Student: The target is a bacterial histidinol-phosphate aminotransferase: MVDLKRFLVPWIDQVTPYGTEDILLAWSRPELKRMMVNENPIPPSEKVIRAIMEAARMGNRYPDNGPRLRAKIAKLYDLSPENVYLSHGSSEIIDMVMRLFVTPGDEVLLPNPTFSLYGIRARAVGGKVVAIDMTPDLQYDVPAMLRAVTPRTKVIIVCTPNNPTGDFISDEDLQKLVDLGIPTLIDEAYLEYHPEHESKAPLIRKYNHVIVAHTFSKAFGMAGIRFGYALADETMIQYFRKMQIPWNTTLLSMAAAEAALEEEEELRKKAAYNNAGVEYVVKELSKIPGLRPYYSHGNYVLIDATDAGVTGKEVVDYVFEKAGVILKAFAPLRGRDGFFRISLGTHEENSICVSAIKRFFENRKKEREA

The starting minibinder is: GKEEKEELFDELFQLIKEIMIKGRMGPDGELNRTQVKLTDEEDKEFNEAYDRFYEVYDEIKEIEKEELQ

Computed backbone of the complex, before any changes:
Amino acid sequence: MVDLKRFLVPWIDQVTPYGTEDILLAWSRPELKRMMVNENPIPPSEKVIRAIMEAARMGNRYPDNGPRLRAKIAKLYDLSPENVYLSHGSSEIIDMVMRLFVTPGDEVLLPNPTFSLYGIRARAVGGKVVAIDMTPDLQYDVPAMLRAVTPRTKVIIVCTPNNPTGDFISDEDLQKLVDLGIPTLIDEAYLEYHPEHESKAPLIRKYNHVIVAHTFSKAFGMAGIRFGYALADETMIQYFRKMQIPWNTTLLSMAAAEAALEEEEELRKKAAYNNAGVEYVVKELSKIPGLRPYYSHGNYVLIDATDAGVTGKEVVDYVFEKAGVILKAFAPLRGRDGFFRISLGTHEENSICVSAIKRFFENRKKEREA
Amino acid sequence: GKEEKEELFDELFQLIKEIMIKGRMGPDGELNRTQVKLTDEEDKEFNEAYDRFYEVYDEIKEIEKEELQ
């Protein structure tokens, strides 16, 4: 038998796959409530489904790289189709940025906590993750990020609104990072929840090192359909094409995206549904002494239960066992181990989740007094 | 109909604005990044807007289902 380790990249043991155990569990047990990976509980519209079915009639043919769809997306931002790269979700864009700019030992600068895939894909190419803790009030610590820059810093990642903390980076702070002249990925995966908030896409007209990512996985409710796009200077997009896996987007996913882009009221309705749930979850959990829910501009709410005397894992385990709700716990930040996140569900699922969390704390209080 | 649906959308988007203001506006008039403490009256007003929001949402869904048939 061949010893495969002789031929693998030397950093292979630093690479871990994205964790999918909870998704696999949810598929095997459909009664469980999926509140852990920021899925939209509202499925695609009938119009989107019909567009997929029509495109499937040509499923025996390779796609044409979506020139009509690229033009439609470009028009949204007053850009050229040459500024648009269609992708297999935003995950491909994250991976592409690493493959383009990171050689072994190069550094990728990002906040902590943030989307775990950034670090996973950086390590997959032998890159080093430089993770800068958010401030105690969970904002970007841009002064600390600036101090962490070295000659090896090849990529800066900004998620805005940030997963899991839920807030935007300020324009002033973002400009300071962009001014460094280092390739910068601005991940706007959650921006469509707030159509009144302007995209940072216009930065690409002035800065050829800025890449703005969007996905259909969140507000559009197309996580399982796999579609996203990057906006960047034309020359940057040409480099993306050099590294592109051909036919990275399917006829089906492009048809779905094209149909979804024509449904402005549907998108606004999905965003409003989520945003009402965010307000509800924050309001109800704020009633629990020591619990610190954070307002969010995404489809999740981060909660810090440290001052209530519990770990995030303890809450997550209880809610799973007692209510069949899957949540996500987070690693400690600045010595605080009470962080967990709720991905917003239907209003019924949100109610069930909140009630289970309240019961956890009610039972804990009774046990202490006994 | 179309006119009823448009009125429901207008109500839906007005309600989300109302919910966001009620949930985020602190007693000093500033929006809070974390915990919001509502009076019992404010909490009741929030819940009324919140419940109405999902009623309107469901009414829109019913109209949309009928339009597909």

Tutor: All structures and binding outcomes here are computed, not measured, and reflect how a structure prediction model rates each variant's interface.

Student: The first candidate is E7K/F13Y/E42Q. Binder F13, in helix 1, rests against target R268 and K269, while E7 and E42 make no lasting contact. What happens?

Tutor: The model finds it more likely to bind, so it becomes the parent sequence. Y13 keeps a ring against target R268 and hydrogen-bonds to E265, although binder R33 loses its salt bridge to target D167. With three simultaneous mutations, none can take the credit alone.

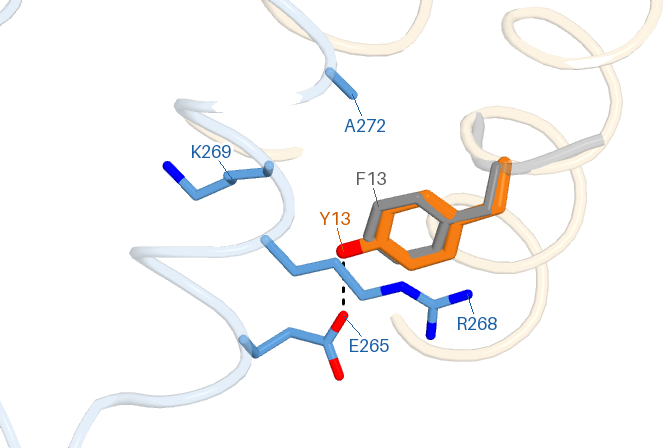
F13Y beside target E265, R268, K269 and A272, with the old side chain gray, the new one orange and target residues blue. In every panel, a dashed line is a polar contact in that particular model; the discussion ignores those that don't recur across predictions.

Student: What about Y13T/Y57M? Y13 touches target E265 and R268, and Y57, in helix 2, lies against target K269 and Y273.

Tutor: Predicted binding becomes far less likely. M57 keeps both neighbors, but T13 has no stable contact. Threonine may be too short to replace the ring, though methionine could share the blame.

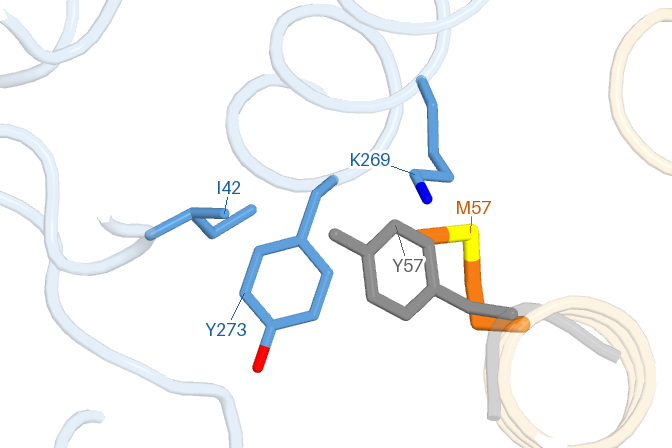
Y57M with target I42, K269 and Y273.

Student: And Q35M/Y50I/F53A? Loop residue Q35 grazes target S286 and L291 to P293. In helix 2, Y50 covers target A276 and Y280, and F53 covers target A272, Y273 and A276.

Tutor: This candidate is far less likely to bind, by the model. M35 meets target K283, S286 and Y295, but I50 keeps only Y280, A53 hardly reaches A276, and the binder shifts. Removing two rings probably leaves the target's small alanines poorly covered.

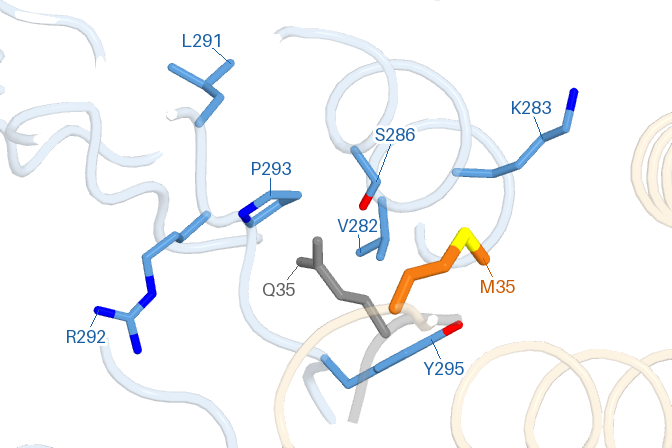
Q35M among target K283, S286, R292 and Y295.

Student: How does N32S/Y54R fare? N32, in the loop, has no regular partner. Y54, in helix 2, touches target Y273, A276 and H347 and hydrogen-bonds to the backbone of Y273 and G277.

Tutor: It is more likely to bind in the prediction, and both mutations join the parent sequence. S32 brushes target Y295, and R54 keeps only H347. Elsewhere, binder R33 regains its bridge to target D167, and binder Q35 and Y50 pick up target R292 and H347, respectively. These gains may outweigh the lost tyrosine contacts, but neither mutation is isolated.

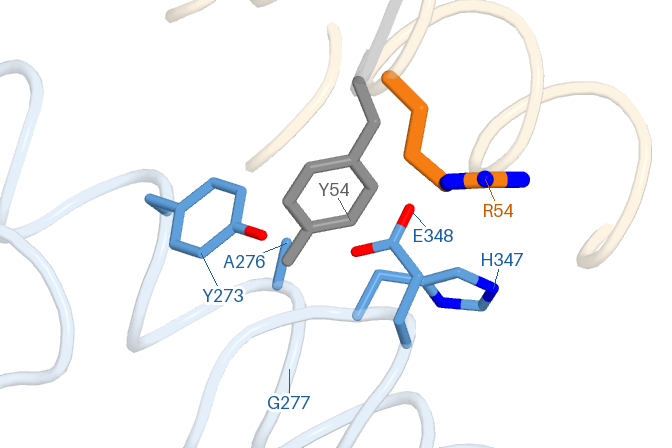
Y54R near target Y273, A276, G277 and H347.

Student: Take Y13E/I16N/R24V, all in helix 1. Y13 contacts target E265, R268 and A272, I16 sits on target N275 and A276, and R24 pairs with target E279 and touches Y295.

Tutor: The modelled chance of binding falls sharply. E13 forms a salt bridge with target R268, and N16 hydrogen-bonds to the backbone of A272. V24 still touches E279 and Y295 but has no charge to pair. The new polar contacts seemingly cannot repay the lost nonpolar surface and the bridge to E279.

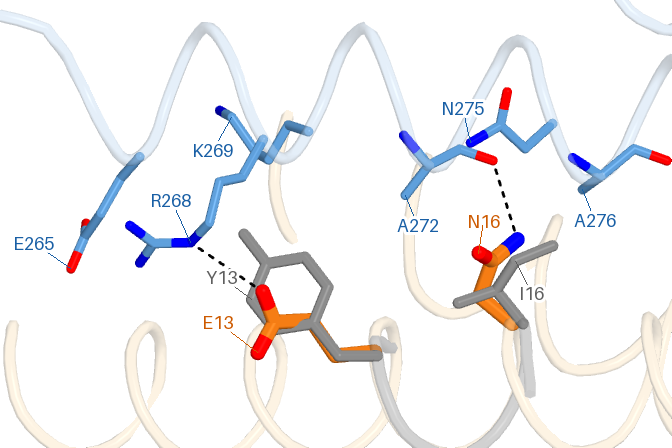
Y13E and I16N with target E265, R268, A272, N275 and A276.

Student: What does R33L do? This loop arginine lies against target Q139 and bridges to D167.

Tutor: It makes binding less likely, according to the model. L33 finds no steady partner, and binder Q35 loses target R292. The acidic D167 probably calls for a long, positive side chain, which leucine cannot supply.

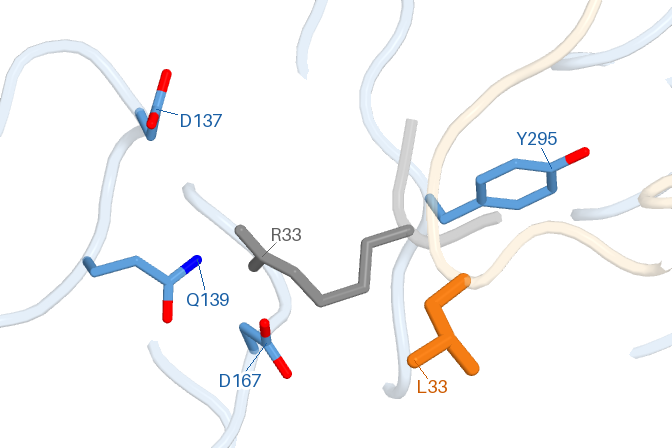
R33L with target D137, Q139, D167 and Y295.

Student: Consider F46K/E64D, in helix 2. F46 nestles against target E279, Y280 and K283. E64 bridges to target K269, near the like-charged E266.

Tutor: The model rates it far less likely to bind. It cannot place the binder reliably, so the new contacts are unknown. A lysine replacing a packed ring beside target K283 is plausibly costly, and the shorter aspartate might also miss K269.

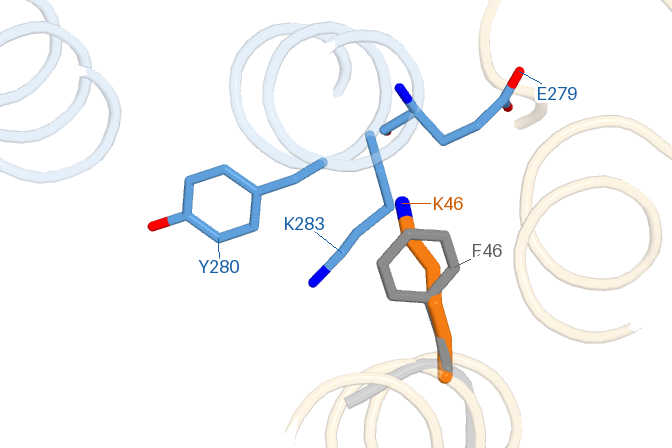
F46K, laid onto the parent sequence's pose, with target E279, Y280 and K283.

Student: And F9N? In helix 1, F9 leans on target E265 and K269.

Tutor: Binding is predicted to be less likely. N9 touches and hydrogen-bonds to E265 but leaves K269, as does binder Y57, while other binder residues take up that lysine. A ring may simply suit the carbon stems of these charged target residues better than a small amide does.

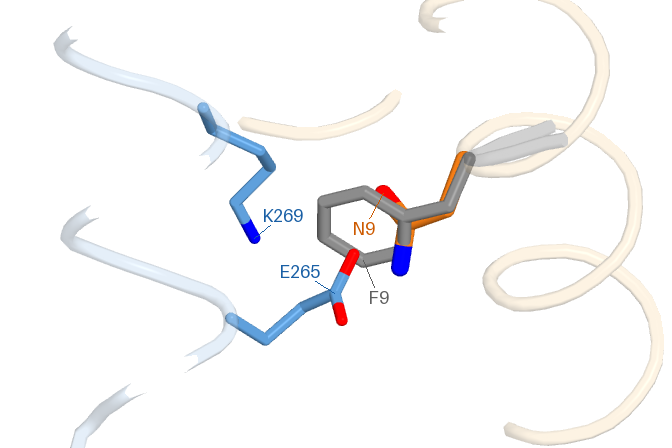
F9N beside target E265 and K269.

Student: What about Y13F/Q35E? Y13 hydrogen-bonds to target E265. Q35 now hydrogen-bonds to target S286 and the L291 backbone, and touches R292 and P293.

Tutor: This pair lowers the computed likelihood of binding. F13 holds target R268 and A272 but loses E265, and E35 has no lasting contact. Glutamate cannot donate a hydrogen bond to a backbone carbonyl as glutamine can, which may matter, though this candidate alone cannot separate the mutations.

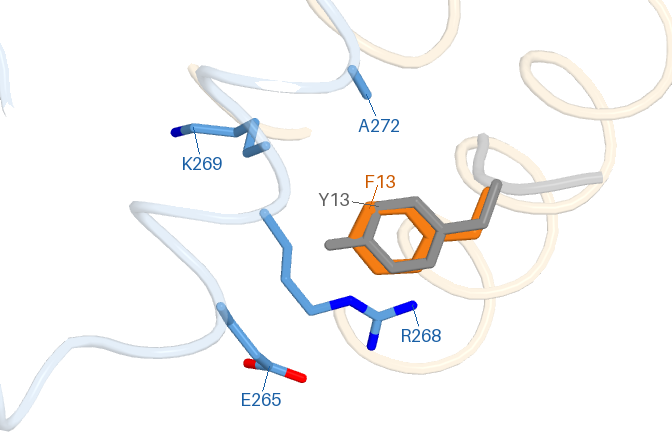
Y13F with target E265, R268, K269 and A272.

Student: Suppose those same residues, with the same contacts, change by Y13Q/Q35M?

Tutor: The model judges that less likely to bind than the parent sequence. Q13 only skims target R268 and A272. M35 lies against target V282, K283, S286 and Y295, without glutamine's hydrogen bonds. Losing either the ring or those bonds could be responsible.

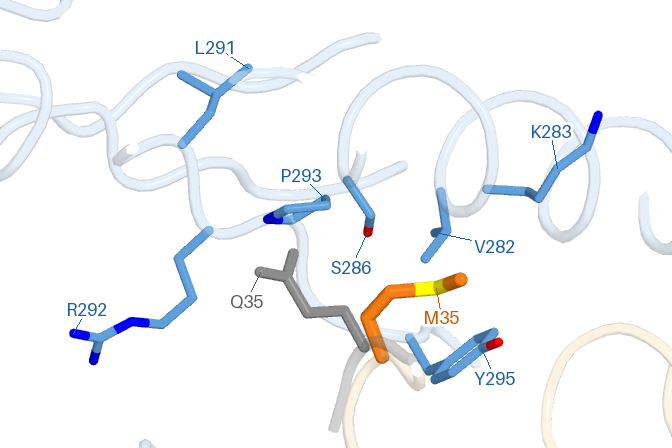
Q35M with target V282, K283, S286, L291 and Y295.

Student: How about R24M/V36E/R54E? R24 bridges to target E279, loop residue V36 lightly touches target S286 and Y295, and R54 rests on target H347.

Tutor: Predicted binding is much less likely. M24 and E36 make no stable contacts, although E54 hydrogen-bonds to H347. Binder R33 switches from target D167 to E279. Disrupting both original arginine pairings is a plausible cause, but the mutations' shares are unknown.

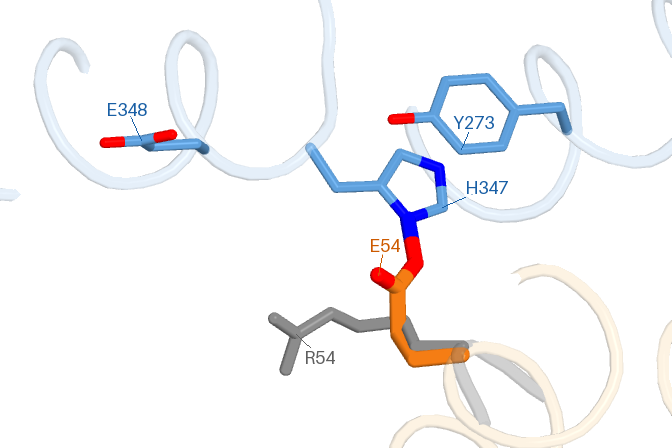
R54E near target Y273, H347 and E348.

Student: And Y13I/I19L? Y13 spans target E265, R268 and A272, while I19, further along helix 1, touches target E279.

Tutor: By the model, it is far less likely to bind. I13 keeps only A272. L19 still meets E279, but binder M20 loses its contact there and R24 its salt bridge. Isoleucine may cover too little, or leucine may disturb its neighbors.

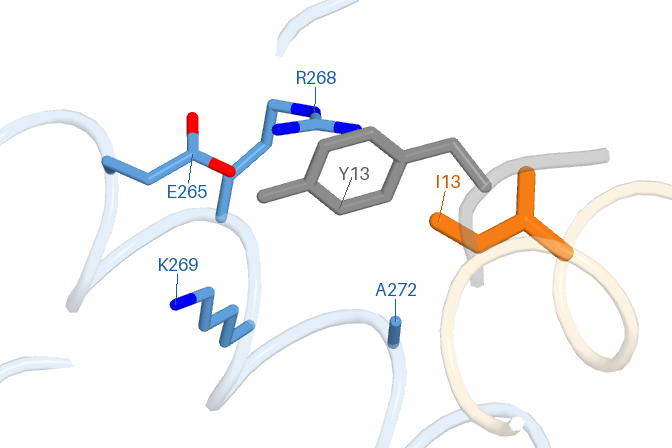
Y13I with target E265, R268, K269 and A272.

Student: What does Y13F do alone, removing the hydroxyl that bonds to target E265?

Tutor: The predicted chance of binding is about the same, and the parent sequence keeps Y13. F13 loses E265 but stays on target R268 and A272, so the ring appears to matter more than the hydroxyl. That also points to Q35E as the harmful part of Y13F/Q35E.

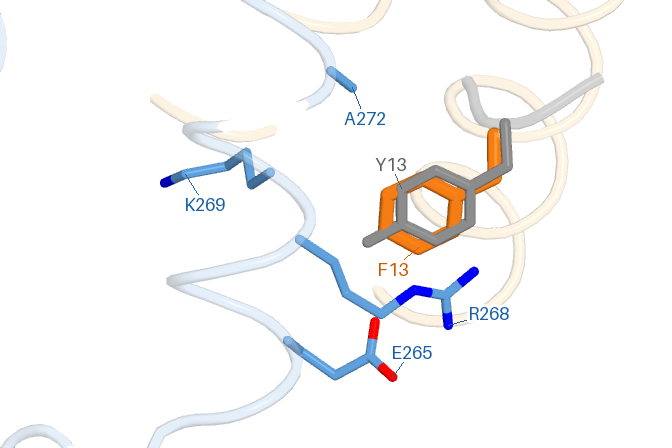
Y13F beside target E265, R268, K269 and A272.

Student: What about K37D? K37 sits in the loop without a steady target contact.

Tutor: The model makes it more likely to bind, and it becomes the parent sequence. D37 has no steady partner either, but the binder shifts. Its E6 gains a salt bridge to target K269, its F9 and Y13 leave target E265, and some like charges draw closer. These mixed changes do not clearly explain the gain.

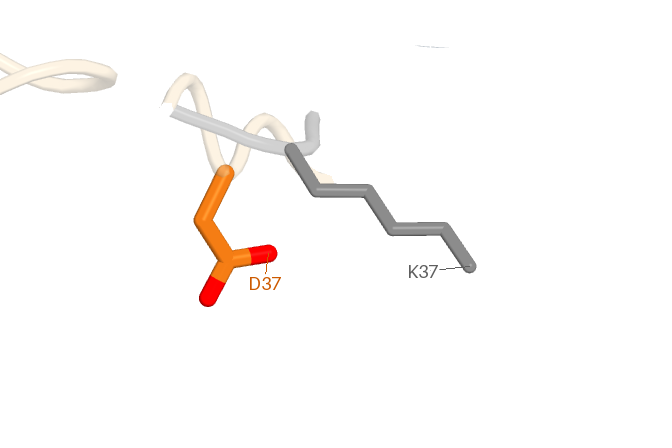
K37D, with no target residue close enough to be drawn.

Student: Which candidate is best overall?

Tutor: The one carrying E7K/F13Y/N32S/K37D/E42Q/Y54R, which has a confidently modelled interface and is predicted to be far more likely to bind than the start: GKEEKEKLFDELYQLIKEIMIKGRMGPDGELSRTQVDLTDEQDKEFNEAYDRFREVYDEIKEIEKEELQ

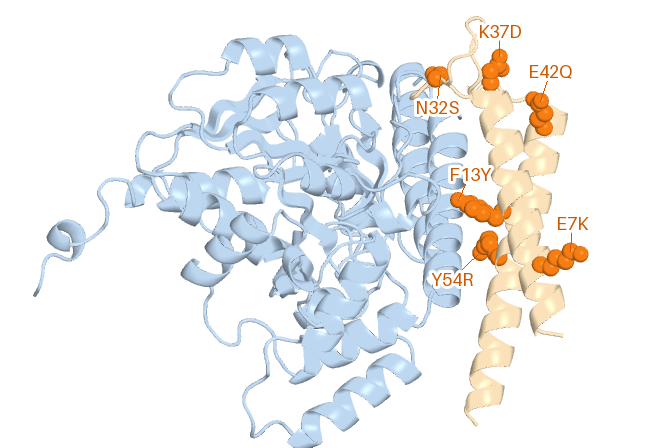
The whole final complex, with the target pale blue, the binder pale orange and side chains that differ from the start as orange spheres.

Student: So what does this target want from a binder?

Tutor: The predictions favor aromatic rings along the target's helical stretch from E265 to K283. In binder helix 1, that means F9 and either tyrosine or phenylalanine at 13, with Y13 finally resting on target A272 and N275. In helix 2, it means F46, Y50, F53 and perhaps Y57, although these change only alongside other mutations. Position 54 can do without a ring, as arginine is accepted beside target H347.

Around the rings, the model favors matched polar side chains, most clearly binder R33 facing target D167. Binder D43 and E64 also bridge to target lysines, and R24 seems worth keeping, though it ends up on target Y295 without its bridge to E279. In the loop, glutamine is preferred to glutamate at 35, and aspartate to lysine at 37.

The predictions argue against trading the other packed rings for small or charged side chains, or giving up R33's charge. A new hydrogen bond or salt bridge does not reliably make up for a lost ring.